The target was an extradiol ring-cleavage dioxygenase from Oceanospirillaceae.

Target sequence: MKRDVIERVLWSLSIDRFSKVKFKENPNKFLMRFALEDADIEKILSFDVKALQEMGVNPMLTMGYWVEMSPDKSMRTYNQKLGSDGVHSASIKG

Starting antibody Fv, numbered sequentially along each chain: VH: QVQLVQSGAEVKKPGASVKVSCKGSGYNIFFYNTHWVRQAPGQRLEWIGEIYAFFNYRKYNQKFKGRVTLTVDISASTAYMELSSLRSEDTAVYYCARDGPSDGGHEGFDIWGQGTLVTVSS VL: DVVMTQSPLSLPVTPGEPASISCRSSQSLVDEDGYGLFNWYLQKPGQSPQLLIYGISNRASGVPDRFSGSGSGTDFTLKISRVEAEDVGVYYCMQESPSTITFGQGTKVEIK

The two are predicted to dock like this:
């Protein structure tokens, strides 16, 4: 499944220091070594954590990727990109 | 500033366990790998393992697997290393170290604790 | 098991002179792009180790430019262009592989 490949990539970028360094050096070259479609590469490179989670990518992996690699690293920005400020939480709507 | 402060020296008998603490300040220990390294008298540095609390991830040097447990208390900003079934050859200075900044690609133990001497003697 | 072998193990120096420390790994530490997880640390007397060089040749923050690292494959070198009295201590090379992290034996640098 495409989701499984994306999750393996994000896991490597969270844990494997070798992958982190190679990704920072040339993100496109790093990602092209995986069986990823161009649209999925773009989701990763643009930090489109909402689209990744909508594909079923594990939220721990998208958050880890944000913390490790994003230029901002702000959890406020992360939550905004997820649409969590729409306050979907059952506590608000319930 | 950013620092790691370890618990004090310990004297143990063979067969006992020891738990060394490593308190991080000036940063969020939850988002960094913490490594443990030891140095027996006159010997080289020896890697014990690492813990990345955010991912609930641990990796141990196989030499210590089964005897070592790494944990993090996030609210206390403290990492712990517990070594069981102690032997005289476990006498060493034990260090904790932070793996460098999470801003991608940097790798190296940039901050070290002051070390904790554990002496195992009968 | 990746074995790291340093040479020399003892290096007496005169301040102002250059010094060179060699580290050899039992396996290649670099990928097809020439990149490898190889670091140098200095442990000054009575202190914890401190990072000098990471990724073969990158100086850590605050490390003077008299320190330089180089190497490829299995052979790596730390050079000090002009040794200062504060440079005494034990120098360790370190590698990271997917399975483990290993250090060299150490090179004790001391003033003659």
């Amino acid at each position: 499944m495409k989701r499984d490949v994306i999750e393996r990539v994000l896991w490597s970028l969270s844990i494997d220091r070798f992958s982190k360094v190679k990704f920072k050096e040339n993100p496109n070259k790093f990602l092209m070594r995986f069986a990823l479609e161009d649209a999925d590469i773009e989701k990763i490179l643009s930090f489109d954590v909402k689209a990744l989670q909508e594909m079923g990518v594990n939220p721990m992996l998208t958050m880890g990727y944000w913390v490790e690699m994003s230029p901002d690293k702000s959890m406020r920005t992360y939550n905004q990109k997820l649409g969590s400020d729409g306050v979907h939480s059952a506590s608000i709507k319930g | 500033q950013v620092q790691l402060v370890q618990s004090g020296a310990e004297v143990k008998k063979p067969g006992a366990s020891v738990k060394v603490s490593c308190k991080g300040s000036g940063y969020n220990i939850f988002f960094y790998n913490t490594h443990w390294v030891r140095q027996a008298p006159g010997q080289r540095l020896e890697w014990i393992g690492e813990i990345y609390a955010f991912f609930n991830y641990r990796k141990y040097n196989q030499k210590f697997k089964g005897r070592v447990t790494l944990t993090v208390d996030i609210s206390a900003s403290t990492a712990y290393m517990e070594l069981s079934s102690l032997r005289s050859e476990d006498t060493a200075v034990y260090y904790c170290a932070r793996d460098g900044p999470s801003d991608g690609g940097h790798e190296g133990f940039d901050i070290w604790g002051q070390g904790t001497l554990v002496t195992v003697s009968s | 098991d990746v074995v790291m072998t340093q040479s020399p193990l003892s290096l007496p120096v005169t301040p102002g002179e250059p010094a060179s420390i060699s580290c050899r790994s039992s396996q290649s530490l670099v990928d097809e792009d020439g990149y490898g997880l190889f670091n140098w640390y200095l442990q000054k007397p009575g202190q914890s180790p401190q990072l000098l060089i990471y990724g073969i040749s990158n100086r850590a923050s605050g490390v003077p430019d008299r320190f330089s690292g180089s190497g490829s494959g299995t052979d790596f070198t730390l050079k000090i262009s002009r040794v200062e009295a504060e440079d005494v201590g034990v120098y360790y090379c370190m590698q990271e592989s997917p399975s483990t992290i290993t250090f060299g034996q150490g090179t004790k640098v001391e003033i003659k």

All structures and binding effects described here were computed, not measured.

## Candidate 1: CDR-H1 and CDR-L1

Heavy-chain F31->Y / light-chain D33->T scored far below the starting design. F31 had grazed target V67 and E68, while D33 had formed a salt bridge with target K29. Removing that charge may have hurt, but the complex could not be modelled reliably, and neither replacement was tested alone.

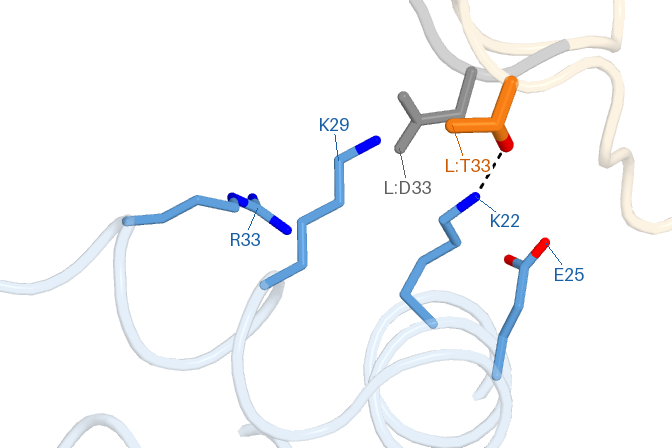
Light-chain D33->T near target K22, E25, K29 and R33, with the old side chain gray, the new one orange and target residues blue. Dashes in these pictures mark polar contacts in a single prediction; the text follows the consensus of the predictions, so the two can differ.

## Candidate 2: three neighbours in CDR-L1

Predicted binding was weaker for light-chain Y35->L / G36->L / L37->F than for the starting design. Y35 had rested on target V21 and L37 on target R17 and F18, whereas G36 had no persistent contact. The reshaped loop may have fitted this helix less well, though no dependable model emerged to show how.

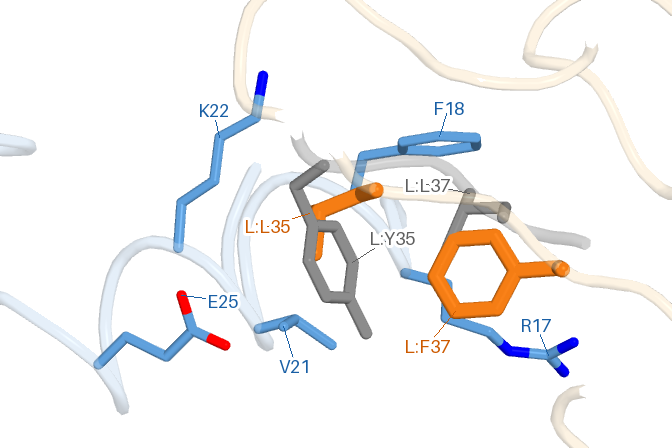
Light-chain Y35->L / L37->F beside target R17, F18, V21, K22 and E25.

## Candidate 3: two aspartates

Heavy-chain D103->Y / light-chain D31->N was expected to reduce affinity sharply. D103 had only skimmed target K24 and K73, but D31 had lain against target F18 and paired with K22. Neutral asparagine cannot form that salt bridge, a plausible cost, although the candidate's placement was too uncertain to confirm it.

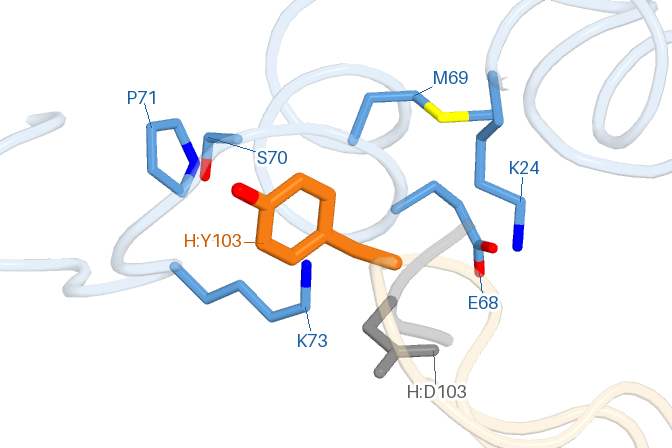
Heavy-chain D103->Y with target K24, E68, M69 and K73.

## Candidate 4: light-chain position 36

Light-chain G36->T scored far above the starting design and became the current lead. Unlike glycine, the threonine brushed target F18. Nearby, light-chain D33 gave up its salt bridge to target K29 and settled against K22. So faint a new contact hardly explains the gain; the branched side chain may instead have restricted the loop to a favourable shape.

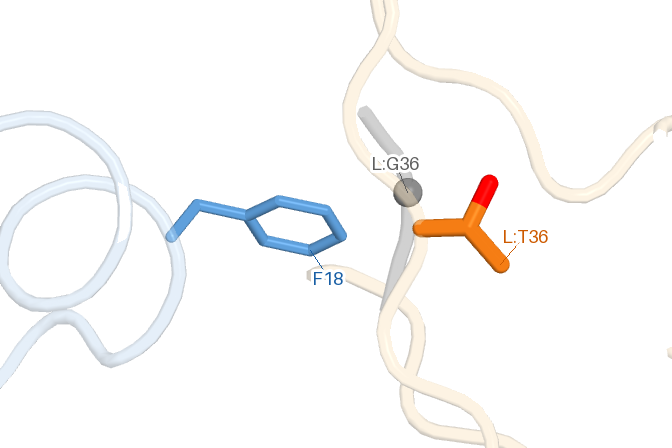
Light-chain G36->T next to target F18.

## Candidate 5: CDR-H2 and CDR-L1

With heavy-chain E50->W / light-chain Y35->E, predicted binding was much weaker than for the current lead. E50 had formed a salt bridge with target R17, and Y35 had covered target F18, V21, K22 and E25, hydrogen-bonding to the last. No trustworthy arrangement was found, but both changes looked costly: one traded an arginine's charged partner for a bulky ring, and the other probably brought two acids together.

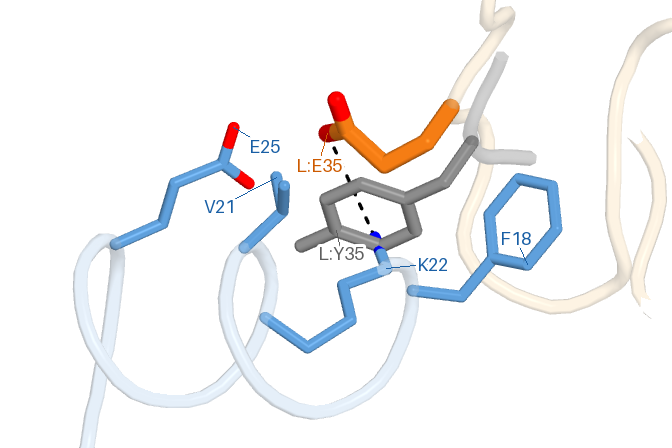
Light-chain Y35->E with target F18, V21, K22 and E25.

## Candidate 6: heavy-chain position 52

Heavy-chain Y52->S scored far below the current lead. The tyrosine had leaned on target E68 and hydrogen-bonded to it, whereas serine made no lasting contact. Heavy-chain F55 also exchanged target I15 for L61. Serine was probably too short to reach across the interface.

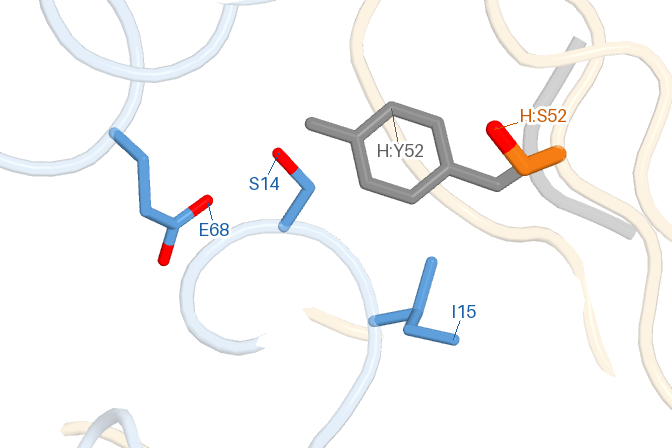
Heavy-chain Y52->S near target S14, I15 and E68.

## Candidate 7: light-chain position 31

Light-chain D31->L was expected to reduce affinity greatly. Leucine could in principle have kept the contact with target F18, but not the salt bridge with K22. Although the binding mode was unresolved, this single replacement suggested that the negative charge mattered, in keeping with candidate 3.

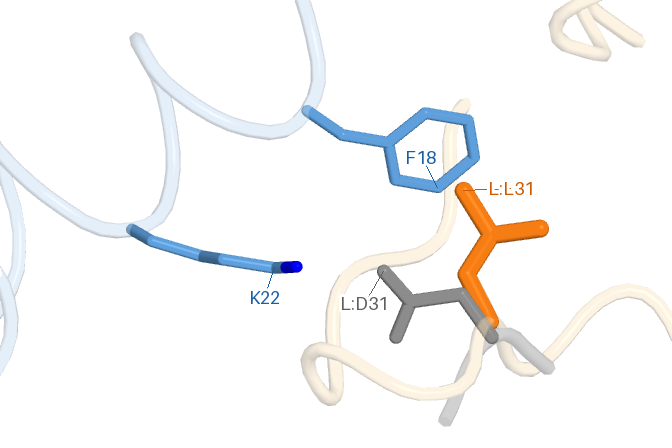
Light-chain D31->L, laid onto the earlier design's pose, with target F18 and K22.

## Candidate 8: two aromatics in CDR-H2

Heavy-chain Y52->N / F55->L scored about level with the current lead and was not adopted. N52 lost the hydrogen bond to target E68 and grazed S14 and I15. F55 had packed against target W11, S14, I15 and G64, while L55 sat loosely near W11, S14, I15, M60 and L61. Heavy-chain F54 also left target G64. These thinner contacts did not explain the tolerance, but tyrosine at 52 was evidently dispensable in this combination.

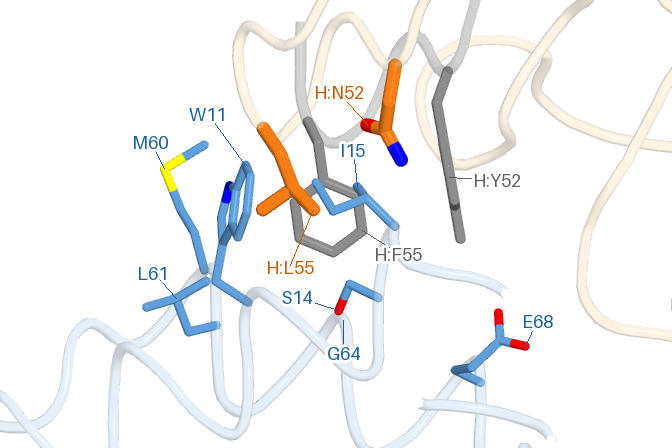
Heavy-chain Y52->N / F55->L among target W11, S14, I15, M60, L61, G64 and E68.

## Candidate 9: CDR-H2 and CDR-H3

Heavy-chain F54->L / H106->Y was expected to enhance affinity, and both replacements were carried forward. L54 kept target M60 but released M63 and G64. Y106 lay against target R17, whereas the histidine had no stable partner. Heavy-chain Y52 gained target S14, and heavy-chain F55 shifted from target I15 to M60 and L61. An aromatic ring suits an arginine side chain, but the repacking of CDR-H2 could equally have contributed.

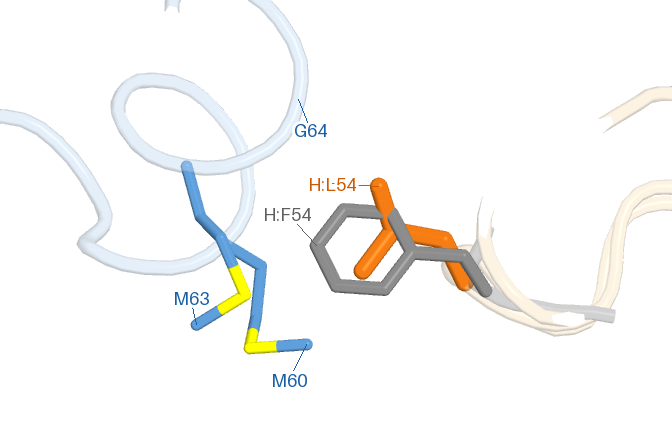
Heavy-chain F54->L beside target M60, M63 and G64.

## Candidate 10: light-chain position 96

Light-chain E96->D left predicted binding essentially unchanged, so the current lead kept its glutamate. The shorter acid preserved both the packing and the salt bridge with target R17. Light-chain P98 gained target F18, while heavy-chain Y52 and L54 lost target S14 and M60, respectively. With the charge retained, side-chain length seemed to matter little here.

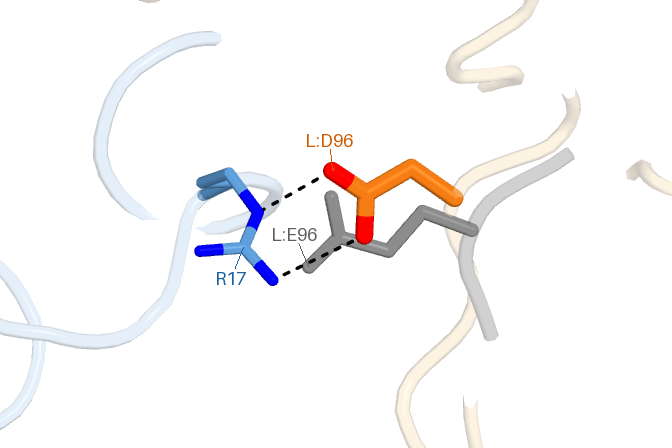
Light-chain E96->D with target R17.

## Candidate 11: light-chain position 35

Predicted binding was far weaker after light-chain Y35->N. Asparagine only skimmed target F18, V21, K22 and E25, which the tyrosine had covered, and the hydrogen bond to E25 disappeared. Heavy-chain Y52 also moved from target S14 to E68. A small polar group was probably a poor cover for the nonpolar surface of target F18 and V21.

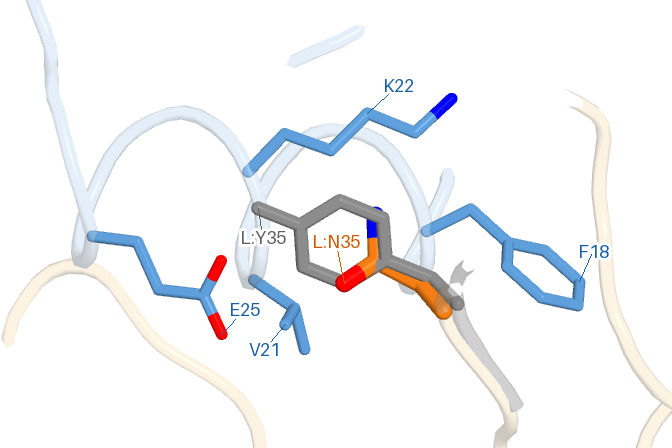
Light-chain Y35->N facing target F18, V21, K22 and E25.

## Candidate 12: three loops at once

Heavy-chain L54->V / heavy-chain G105->Q / light-chain Y35->D scored far below the current lead. V54 still met target M60, and Q105 reached target K24. D35 formed a salt bridge with target K22, but surrendered the ring's packing and sat close to the like-charged E25. Heavy-chain F31 and F55 also lost target V67 and M60, respectively. Candidate 11 made position 35 the likeliest cause, though it was not isolated here.

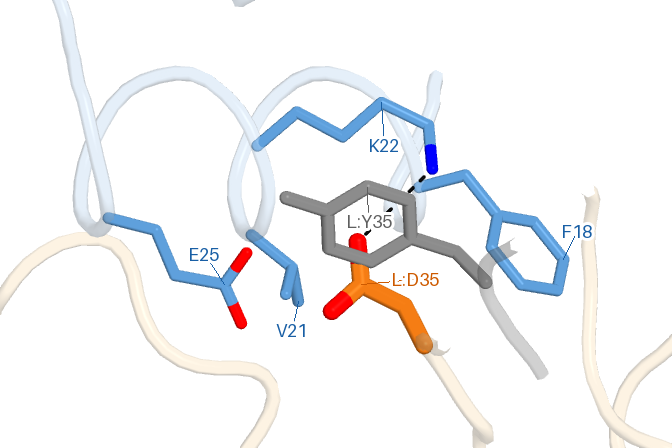
Light-chain Y35->D alongside target F18, V21, K22 and E25.

## Candidate 13: across the heavy chain

Predicted binding was stronger with heavy-chain T34->M / F55->V / D99->E, which became the current lead. Position 34 made no regular target contact before or after. V55 retained target W11 and S14 but lost M60 and L61. E99 kept the salt bridge to target R17, packed along it and added a bridge to K20, despite approaching the acidic E68.

Elsewhere, heavy-chain L54 gained target M63, and heavy-chain D103 lost a salt bridge with target K24. Glutamate's longer reach was an appealing explanation, but its share of the gain could not be separated.

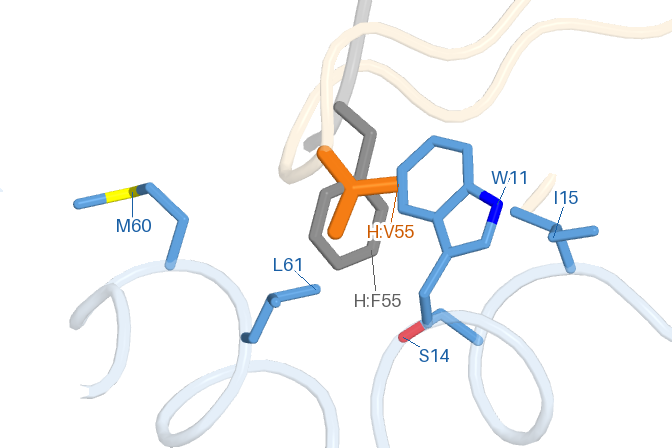
Heavy-chain F55->V with target W11, S14, I15, M60 and L61.

## Candidate 14: CDR-H3 and CDR-L1

Heavy-chain E99->D / light-chain L37->T was expected to reduce affinity substantially. D99 kept only its bridge to target R17, and heavy-chain E50 lost its own bridge to that arginine. T37 still met target R17 and F18, though threonine offers less nonpolar surface than leucine. Heavy-chain L54 also lost target M60. A hydrogen bond from heavy-chain Y52 to target E68 and contact between heavy-chain Y106 and target K24 apparently did not compensate. Either replacement could have loosened the fit around the arginine.

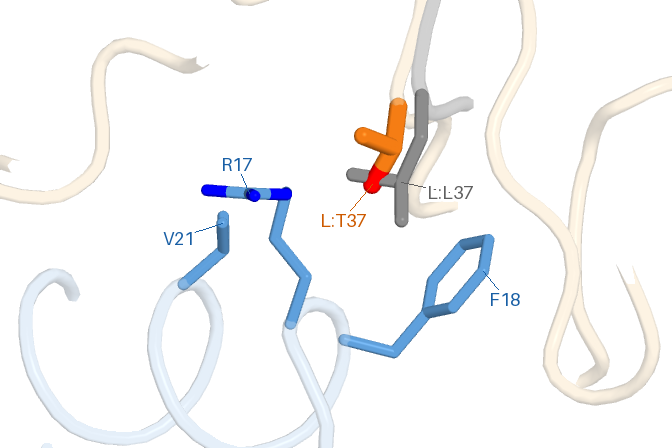
Light-chain L37->T near target R17, F18 and V21.

## Candidate 15: both CDR3 loops

Heavy-chain E107->R / light-chain P98->L scored far below the current lead. The original residues had made only glancing contact, E107 with target K24 and P98 with target F18. Arginine may have been repelled by the lysine, or losing proline may have altered CDR-L3; without a reliable structure, both remained conjecture.

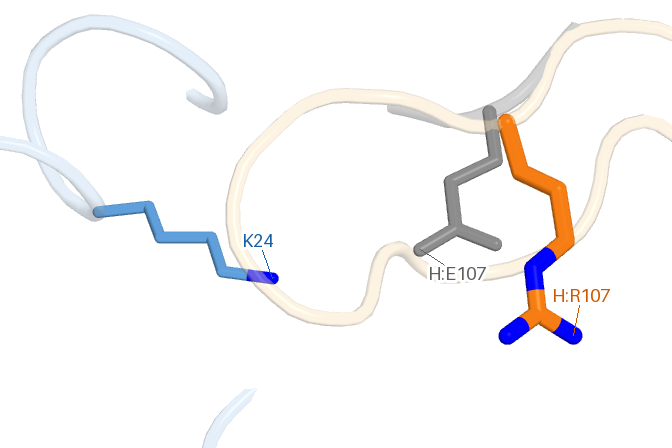
Heavy-chain E107->R, laid onto the earlier design's pose, with target K24.

## Candidate 16: the CDR-L1 tyrosine

Light-chain Y35->L scored on a par with the current lead, which stayed in place. Leucine still covered target F18, V21 and K22, although the contact and hydrogen bond with E25 were gone. Set against the asparagine result, this suggested that hydrophobic coverage mattered more than the hydrogen bond. It also hinted that candidate 2 had suffered from its other replacements.

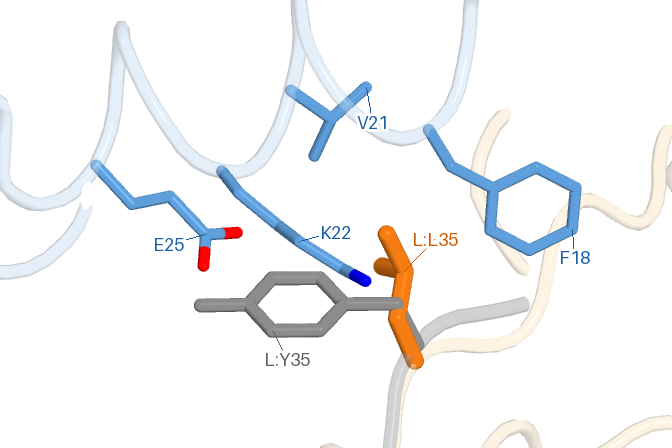
Light-chain Y35->L beside target F18, V21, K22 and E25.

## Candidate 17: CDR-H1, CDR-H3 and CDR-L1

Predicted binding was weaker for heavy-chain F30->W / heavy-chain E99->A / light-chain D31->M. W30 newly reached target M60 and M63, but A99 lost the bridges to target R17 and K20, and M31 kept target F18 without the bridge to K22. Heavy-chain E107 stepped in against target R17 and paired with K20, while heavy-chain Y106 moved from target R17 to V21. Heavy-chain L54 lost target M60, and light-chain Y35 lost target F18. The new contacts seemingly could not repay the loss of both acids.

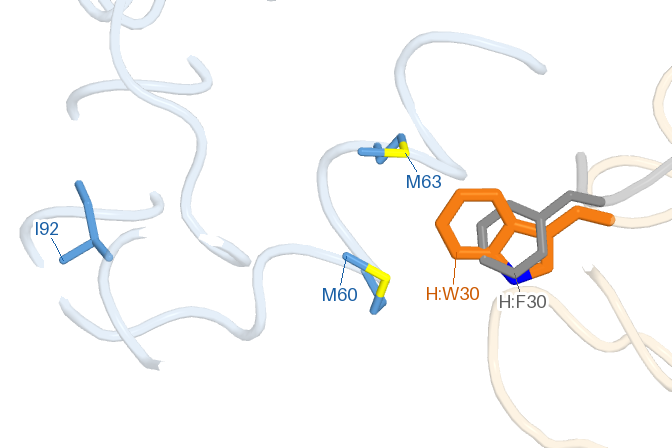
Heavy-chain F30->W with target M60, M63 and I92.

## What the predictions favoured

The best design overall was candidate 13, which scored far above the starting design. It carried heavy-chain T34->M / F54->L / F55->V / D99->E / H106->Y and light-chain G36->T.

Final sequence: VH: QVQLVQSGAEVKKPGASVKVSCKGSGYNIFFYNMHWVRQAPGQRLEWIGEIYALVNYRKYNQKFKGRVTLTVDISASTAYMELSSLRSEDTAVYYCAREGPSDGGYEGFDIWGQGTLVTVSS VL: DVVMTQSPLSLPVTPGEPASISCRSSQSLVDEDGYTLFNWYLQKPGQSPQLLIYGISNRASGVPDRFSGSGSGTDFTLKISRVEAEDVGVYYCMQESPSTITFGQGTKVEIK

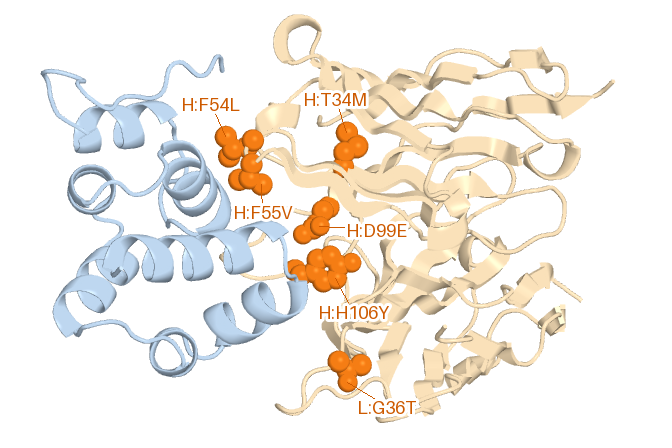
The whole final complex, with the target pale blue, the binder pale orange and side chains that differ from the start as orange spheres.

The predictions favoured acids facing the target's basic residues. In the confidently modelled final interface, target R17 paired with heavy-chain E50 and E99 and with light-chain E96, where aspartate served equally well. Heavy-chain Y106 and light-chain L37 flanked the same arginine. Heavy-chain E99 also reached target K20, while light-chain D31 and D33 paired with target K22, and D33 with target R33 as well.

Beside these charges, the models favoured a sizeable hydrophobic side chain, tyrosine or leucine, at light-chain 35 over target F18 and V21, and threonine over glycine at light-chain 36. Heavy-chain Y52, V55 and Y57 covered the target patch of W11, S14 and I15, while heavy-chain F31 and L54 covered target M60, M63, V67 and M75. Aliphatic residues sufficed at heavy-chain 54 and 55, at least alongside their accompanying replacements.

The clearest things to avoid were a small polar residue at light-chain 35, loss of the acid at light-chain 31 and serine at heavy-chain 52. Less directly, the combined replacements argued against removing the acids around target R17, or placing like charges beside target E25 or K24.